# Side-chain replacements in a minibinder against a Nitrosomonas UPF0235 protein

The target was IPJ05_13150, a UPF0235 protein from an unclassified Nitrosomonas, possibly represented here by a single domain.

Target sequence: MNWCRLEDSGKLILSLYIQPGAKNTRFAGLHGDALKISLSAPPVEGKANKVLIRFLADCFQVAVKQVNIKRGKHSRYKIVEIEQSTINPSLFLESEPS

Starting 64-residue minibinder: SSREFKRLRQRIFRKMRRQQAGQPVSREEWQALVDEVKASKELTDWQRAMLELLLMVLLAMMEQ

The site was a largely hydrophobic surface where the target helix bearing Phe55, Asp58, Cys59 and Phe60 met strands bearing Cys4, Phe27 and Leu35. The binder laid helix 3 across it, with helix 1 alongside, near the target's Gln61 and Phe92. Nothing was made or measured, so all structures and outcomes are predictions. Each mutant was built from, and compared with, the best design so far, called the incumbent.

## The middle of helix 3 and the end of helix 1

The binder replacements Q20K and L53F were together predicted to boost binding. Leu53 had rested on the target's Phe27, Cys59 and Phe60. Phe53 kept these and reached Trp3, Leu14, Leu16, Leu35, Ile37, Phe55 and Leu56. Lys20 lost the glutamine's hydrogen bond to the backbone of target Ile87 and found no lasting partner. The ring filling a hydrophobic pocket seemed the likelier cause, although neither replacement was tried alone. Both were carried forward.

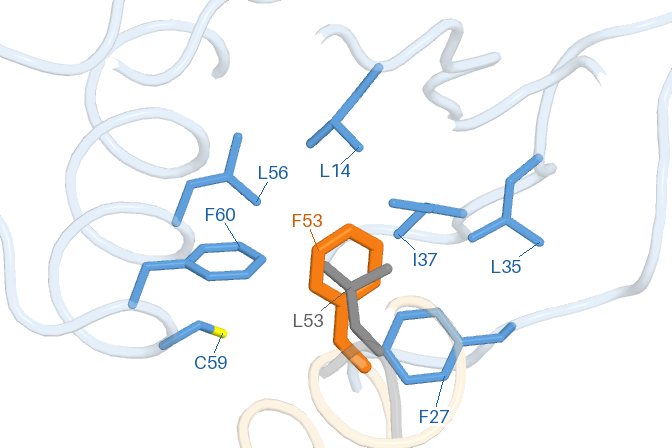
L53F, with the old side chain in gray, the new one in orange, and target residues including Leu14, Phe27, Leu35 and Phe60 in blue. Here and below, any dashes link polar atoms that lie close in one sampled model; some don't hold up in repeat predictions, and the text doesn't count them.

M50A gave a large predicted gain. Met50 had lain against the target's Phe55, Asp58 and Cys59, whereas alanine touched only Phe55 and Cys59. Asp58 now accepted a hydrogen bond from binder Trp46 and met binder Phe5. The long methionine had probably crowded the target helix and obstructed this carboxylate. This mutant became the incumbent.

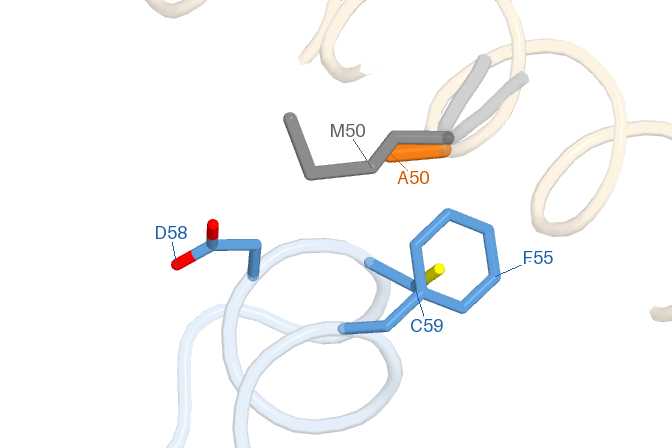
M50A beside the target's Phe55, Asp58 and Cys59.

With K20A and M56L, predicted binding was essentially unchanged. Leucine occupied the same target patch as methionine, formed by Trp3, Phe27 and Leu35, as suited a hydrophobic residue of similar size. Ala20 picked up target Leu91 without evident benefit. Neither was kept.

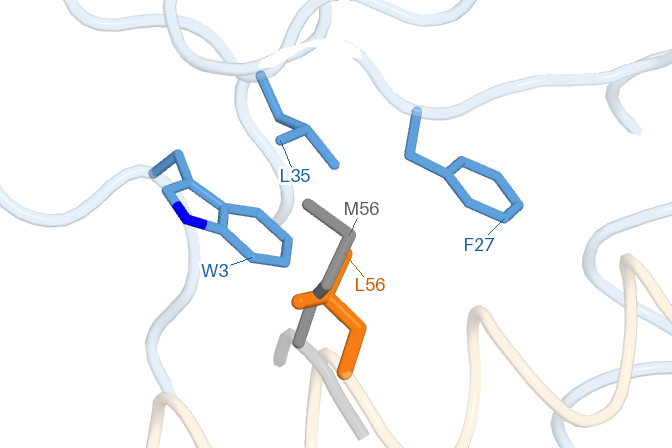
M56L against the target's Trp3, Phe27 and Leu35.

## Helix 1 and the edges of the site

The R17T and D45N mutant was computed to be neutral. Arg17 had reached the target's Glu94, while the shorter threonine only grazed Leu91. Asn45 formed a hydrogen bond to target Asn24, which aspartate had merely brushed. These peripheral changes may have been minor or may have cancelled, and the incumbent stayed.

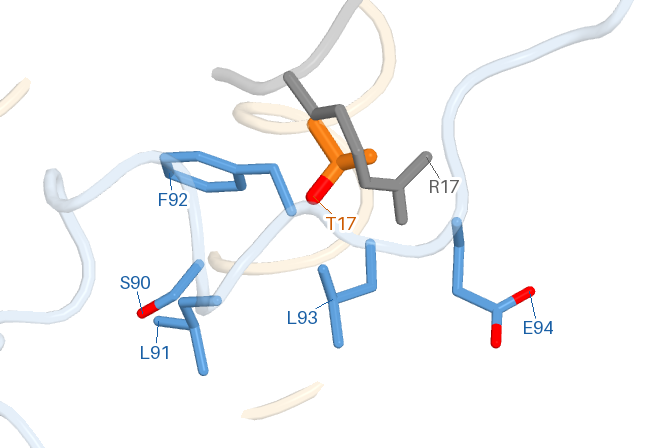
R17T near the target's Leu91, Phe92 and Glu94.

F13L was predicted to diminish binding. Phe13 had sat against the target's Phe60 and Gln61, but leucine touched Phe92 instead. Binder Arg9 also lost its hydrogen bond to the backbone of target Asp58, and binder Ala50 left target Phe55. Leucine apparently seated helix 1 differently, though the contacts alone did not establish the cause of the loss. It was dropped.

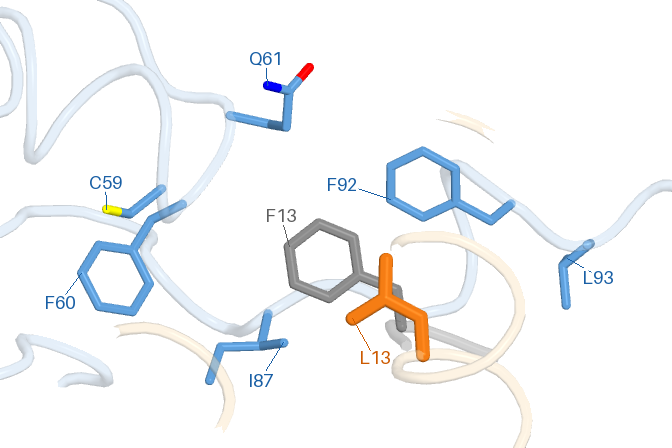
F13L among the target's Phe60, Gln61 and Phe92.

The mutant carrying A49Y and A60V was expected to be a weaker binder. Tyr49 kept the target's Thr25 and Phe55 but lost Phe27. Val60 touched Met1 in place of alanine's faint contact with Asn2, Trp3 and Cys4, and binder Met56 came away from target Leu35. Extra bulk at either position may have displaced helix 3, so the blame could not be assigned. Both alanines stayed.

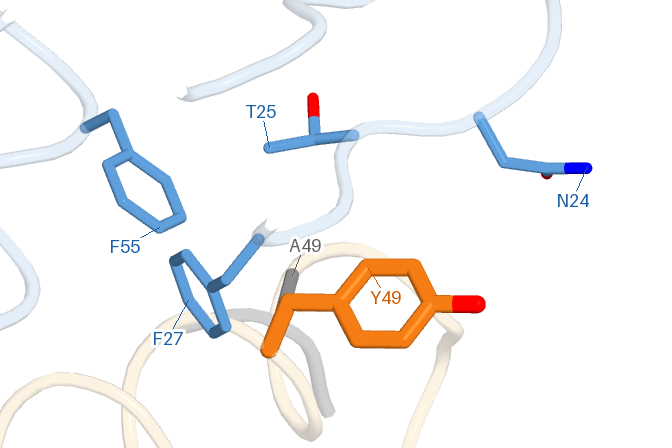
A49Y beside the target's Thr25, Phe27 and Phe55.

## Around the target's Phe55 and Phe60

F13D with L54M produced no clear predicted change. Asp13 had no stable partner, while Met54 kept leucine's contact with target Phe60 and added Ile87. Binder Arg9 moved its backbone hydrogen bond from target Asp58 to Cys59, and binder Gln19 bonded to the backbone of target Leu91. These additions may have offset the missing ring, which was evidently not indispensable in this combination. The pair was not adopted.

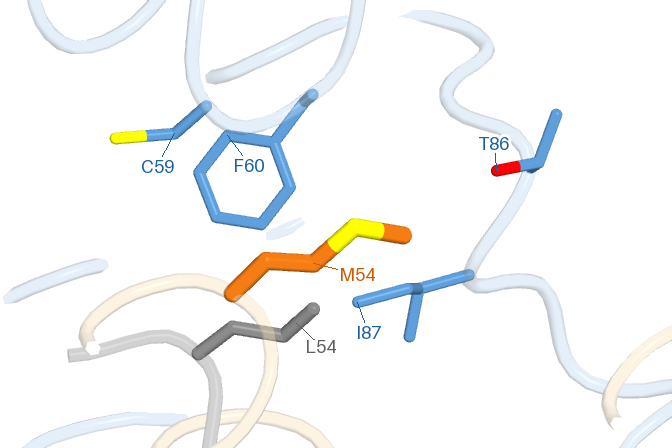
L54M near the target's Phe60 and Ile87.

L54F alone left predicted binding about where it was. Like leucine, the phenylalanine leaned on target Phe60, and its greater size brought it no new partner. The position seemed to accept different hydrophobic shapes without rewarding bulk. Leu54 was retained.

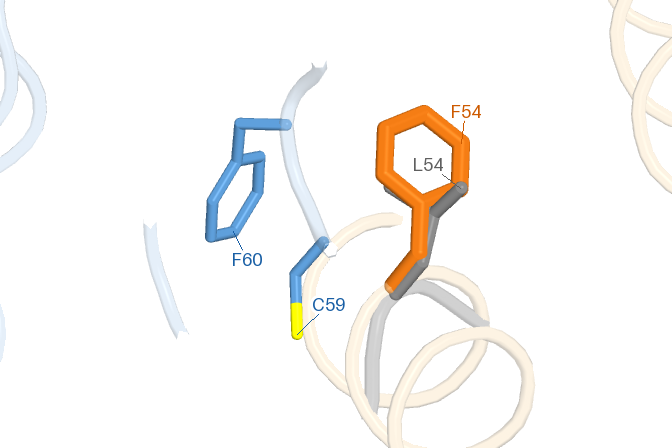
L54F next to the target's Cys59 and Phe60.

The combination of W46Y and E52F was computed to be favorable. Tyr46 gave up tryptophan's contacts with the target's Val51 and Arg54, but kept Phe55 and both pressed against and hydrogen-bonded to Asp58, a natural partner for a phenolic hydroxyl. Phe52 settled on target Phe27, which glutamate had scarcely reached, putting a ring rather than a charge beside an aromatic surface. Either replacement could have supplied the gain, and both entered the incumbent.

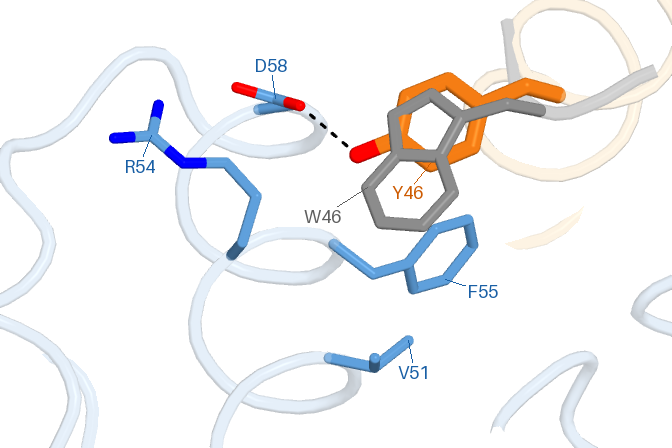
W46Y with the target's Val51, Arg54, Phe55 and Asp58.

A50G was predicted to make little difference. Glycine only skimmed the target's Phe55 and Cys59, where alanine's methyl group had rested. This suggested that the earlier gain at position 50 came from removing methionine's bulk more than from the methyl contact. Alanine, generally the better helix former, stayed.

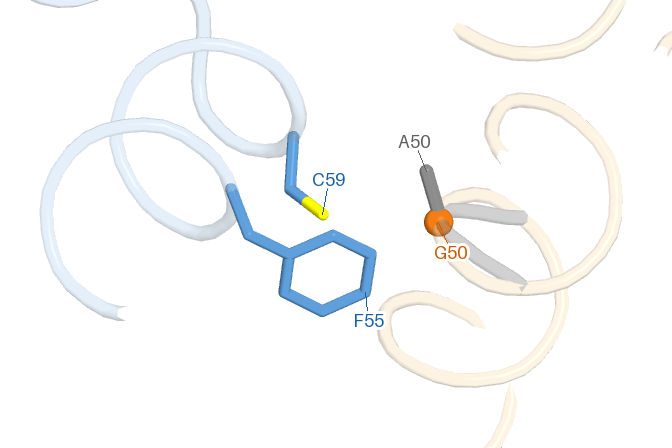
A50G facing the target's Phe55 and Cys59.

## The flanks near the target's Gln61 and termini

R9E together with F13V brought a large predicted loss. The mutant could not be placed reliably on the target, so its contacts were unknown. In the incumbent, Arg9 had hydrogen-bonded to the backbone of target Asp58 and touched Gln61, while Phe13 covered Phe60, Gln61 and Leu91. Glutamate could not donate that bond and might have been repelled by Asp58, and valine offered less surface. Their effects were not separable, and both were discarded.

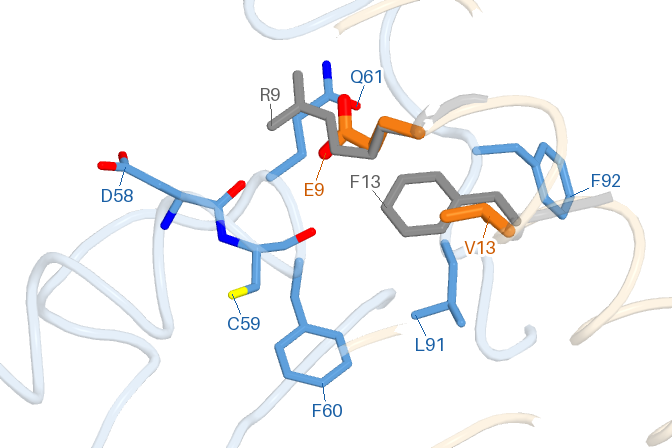
F13V and R9E, laid onto the earlier design's pose, near the target's Asp58, Phe60, Gln61 and Leu91.

For Q64N, the computed effect was negligible. The binder's terminal glutamine had hydrogen-bonded to the backbone of target Cys4, whereas the shorter asparagine made only glancing contact with Met1 and Cys4. That bond, at a probably mobile chain end, appeared to be worth little. The incumbent stood.

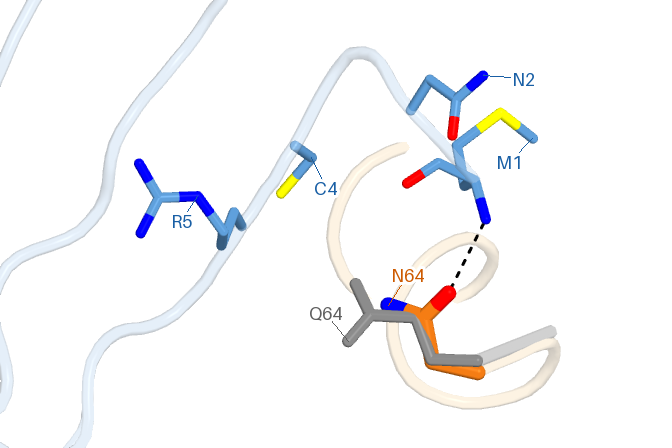
Q64N near the target's Met1, Asn2 and Cys4.

The R9Y and A60Y mutant was expected to be a much weaker binder. No dependable binding arrangement emerged. Arg9, with its bond to the target's Asp58 backbone, was gone, and a large ring replaced the alanine that had fitted against target Trp3 and Cys4. Losing the arginine, crowding position 60, or both could have been responsible. Neither tyrosine was kept.

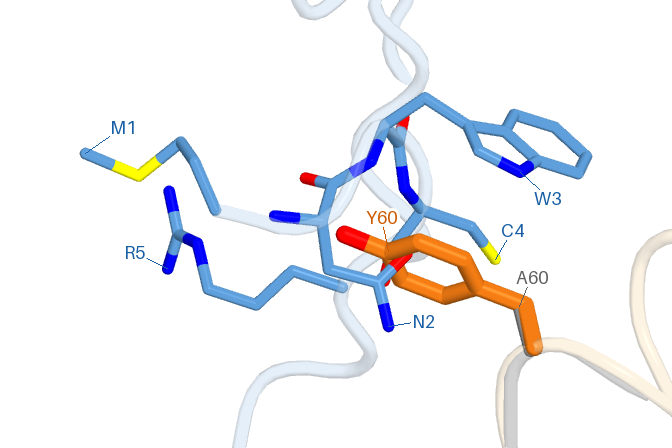
A60Y, laid onto the earlier design's pose, beside the target's Asn2, Trp3 and Cys4.

R17K plus Q64Y amounted to neither a predicted gain nor a loss. Lys17 left the target's Phe92 and just brushed Leu93. Tyr64 exchanged the bond to the target's Cys4 backbone for one to Asn2. Both edge positions again seemed permissive, and the incumbent was unchanged.

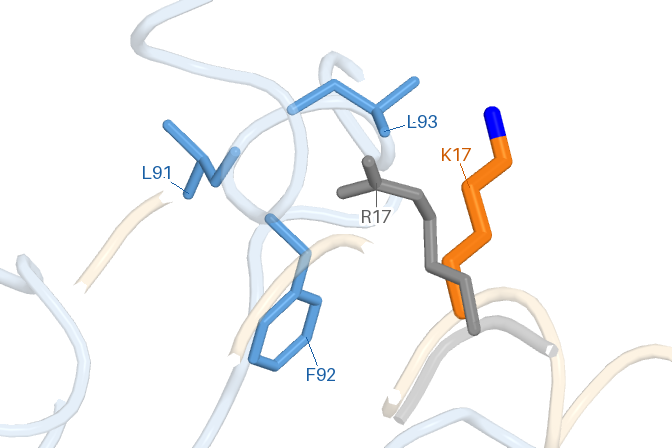
R17K near the target's Leu91, Phe92 and Leu93.

Pairing F13L with M56F was computed to be unfavorable. Leu13 held target Phe60 but lost Gln61 and Leu91. Phe56 met the same Trp3, Phe27 and Leu35 as methionine had, while binder Ala49 lost the target's Thr25, Phe27 and Phe55. Because F13L had already caused a predicted loss alone, it may have sufficed here, leaving the effect of M56F unresolved. The mutant was set aside.

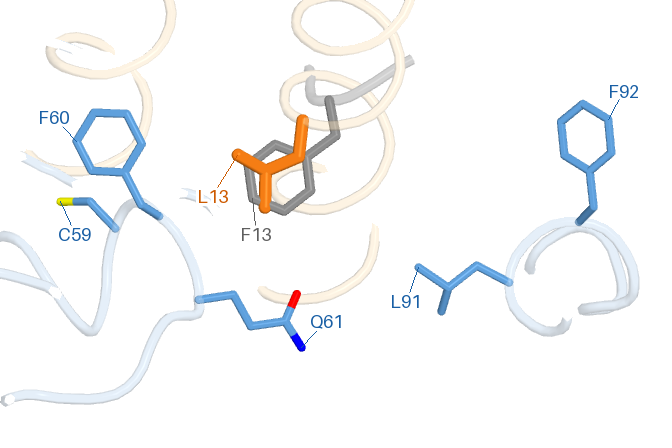
F13L with the target's Phe60, Gln61 and Leu91.

Q10W had no appreciable effect on predicted binding. Gln10 had hydrogen-bonded to target Gln61 and touched Glu94, whereas tryptophan lay against Glu96 and bonded to it. One polar contact at the rim had apparently substituted for another, and Gln10 was kept.

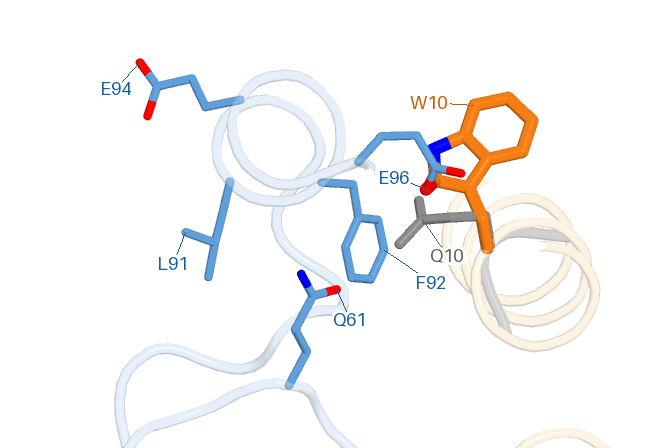
Q10W near the target's Gln61, Glu94 and Glu96.

## What the target favored

The best design carried Q20K, W46Y, M50A, E52F and L53F. It was expected to be a much stronger binder than the start, and its interface was modelled with confidence.

Final sequence: SSREFKRLRQRIFRKMRRQKAGQPVSREEWQALVDEVKASKELTDYQRAALFFLLMVLLAMMEQ

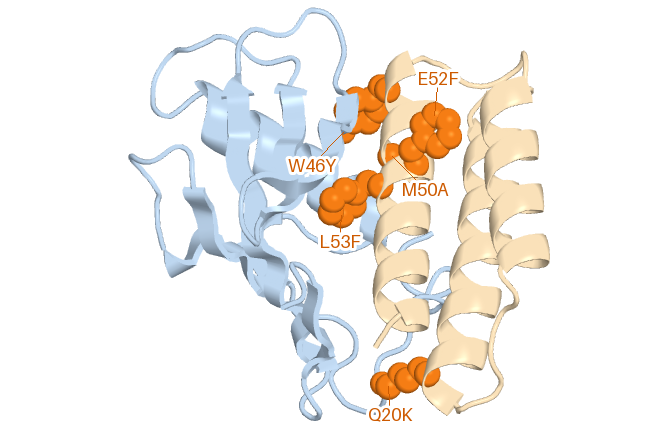
The whole final complex, with the target in pale blue, the binder in pale orange, and side chains that differ from the start as orange spheres.

The predictions favored an interface carried by binder helix 3. Phenylalanine at 53 filled the hydrophobic pocket between the target's helix and strands, while a small residue at 50, the clearest single gain, left room beside target Asp58. Tyr46 bonding to Asp58 and Phe52 covering target Phe27 were favored as a pair. Binder positions 54 and 56 suited moderately sized hydrophobic side chains. On helix 1, Arg9 and Phe13 were the safest choices, whereas positions 10, 17, 20 and the terminal 64 tolerated the alternatives tried.

The predictions argued against methionine at binder position 50 and leucine at 13. Less certainly, since these replacements came only in pairs, they discouraged removing Arg9, placing valine at 13, or enlarging Ala49 and Ala60.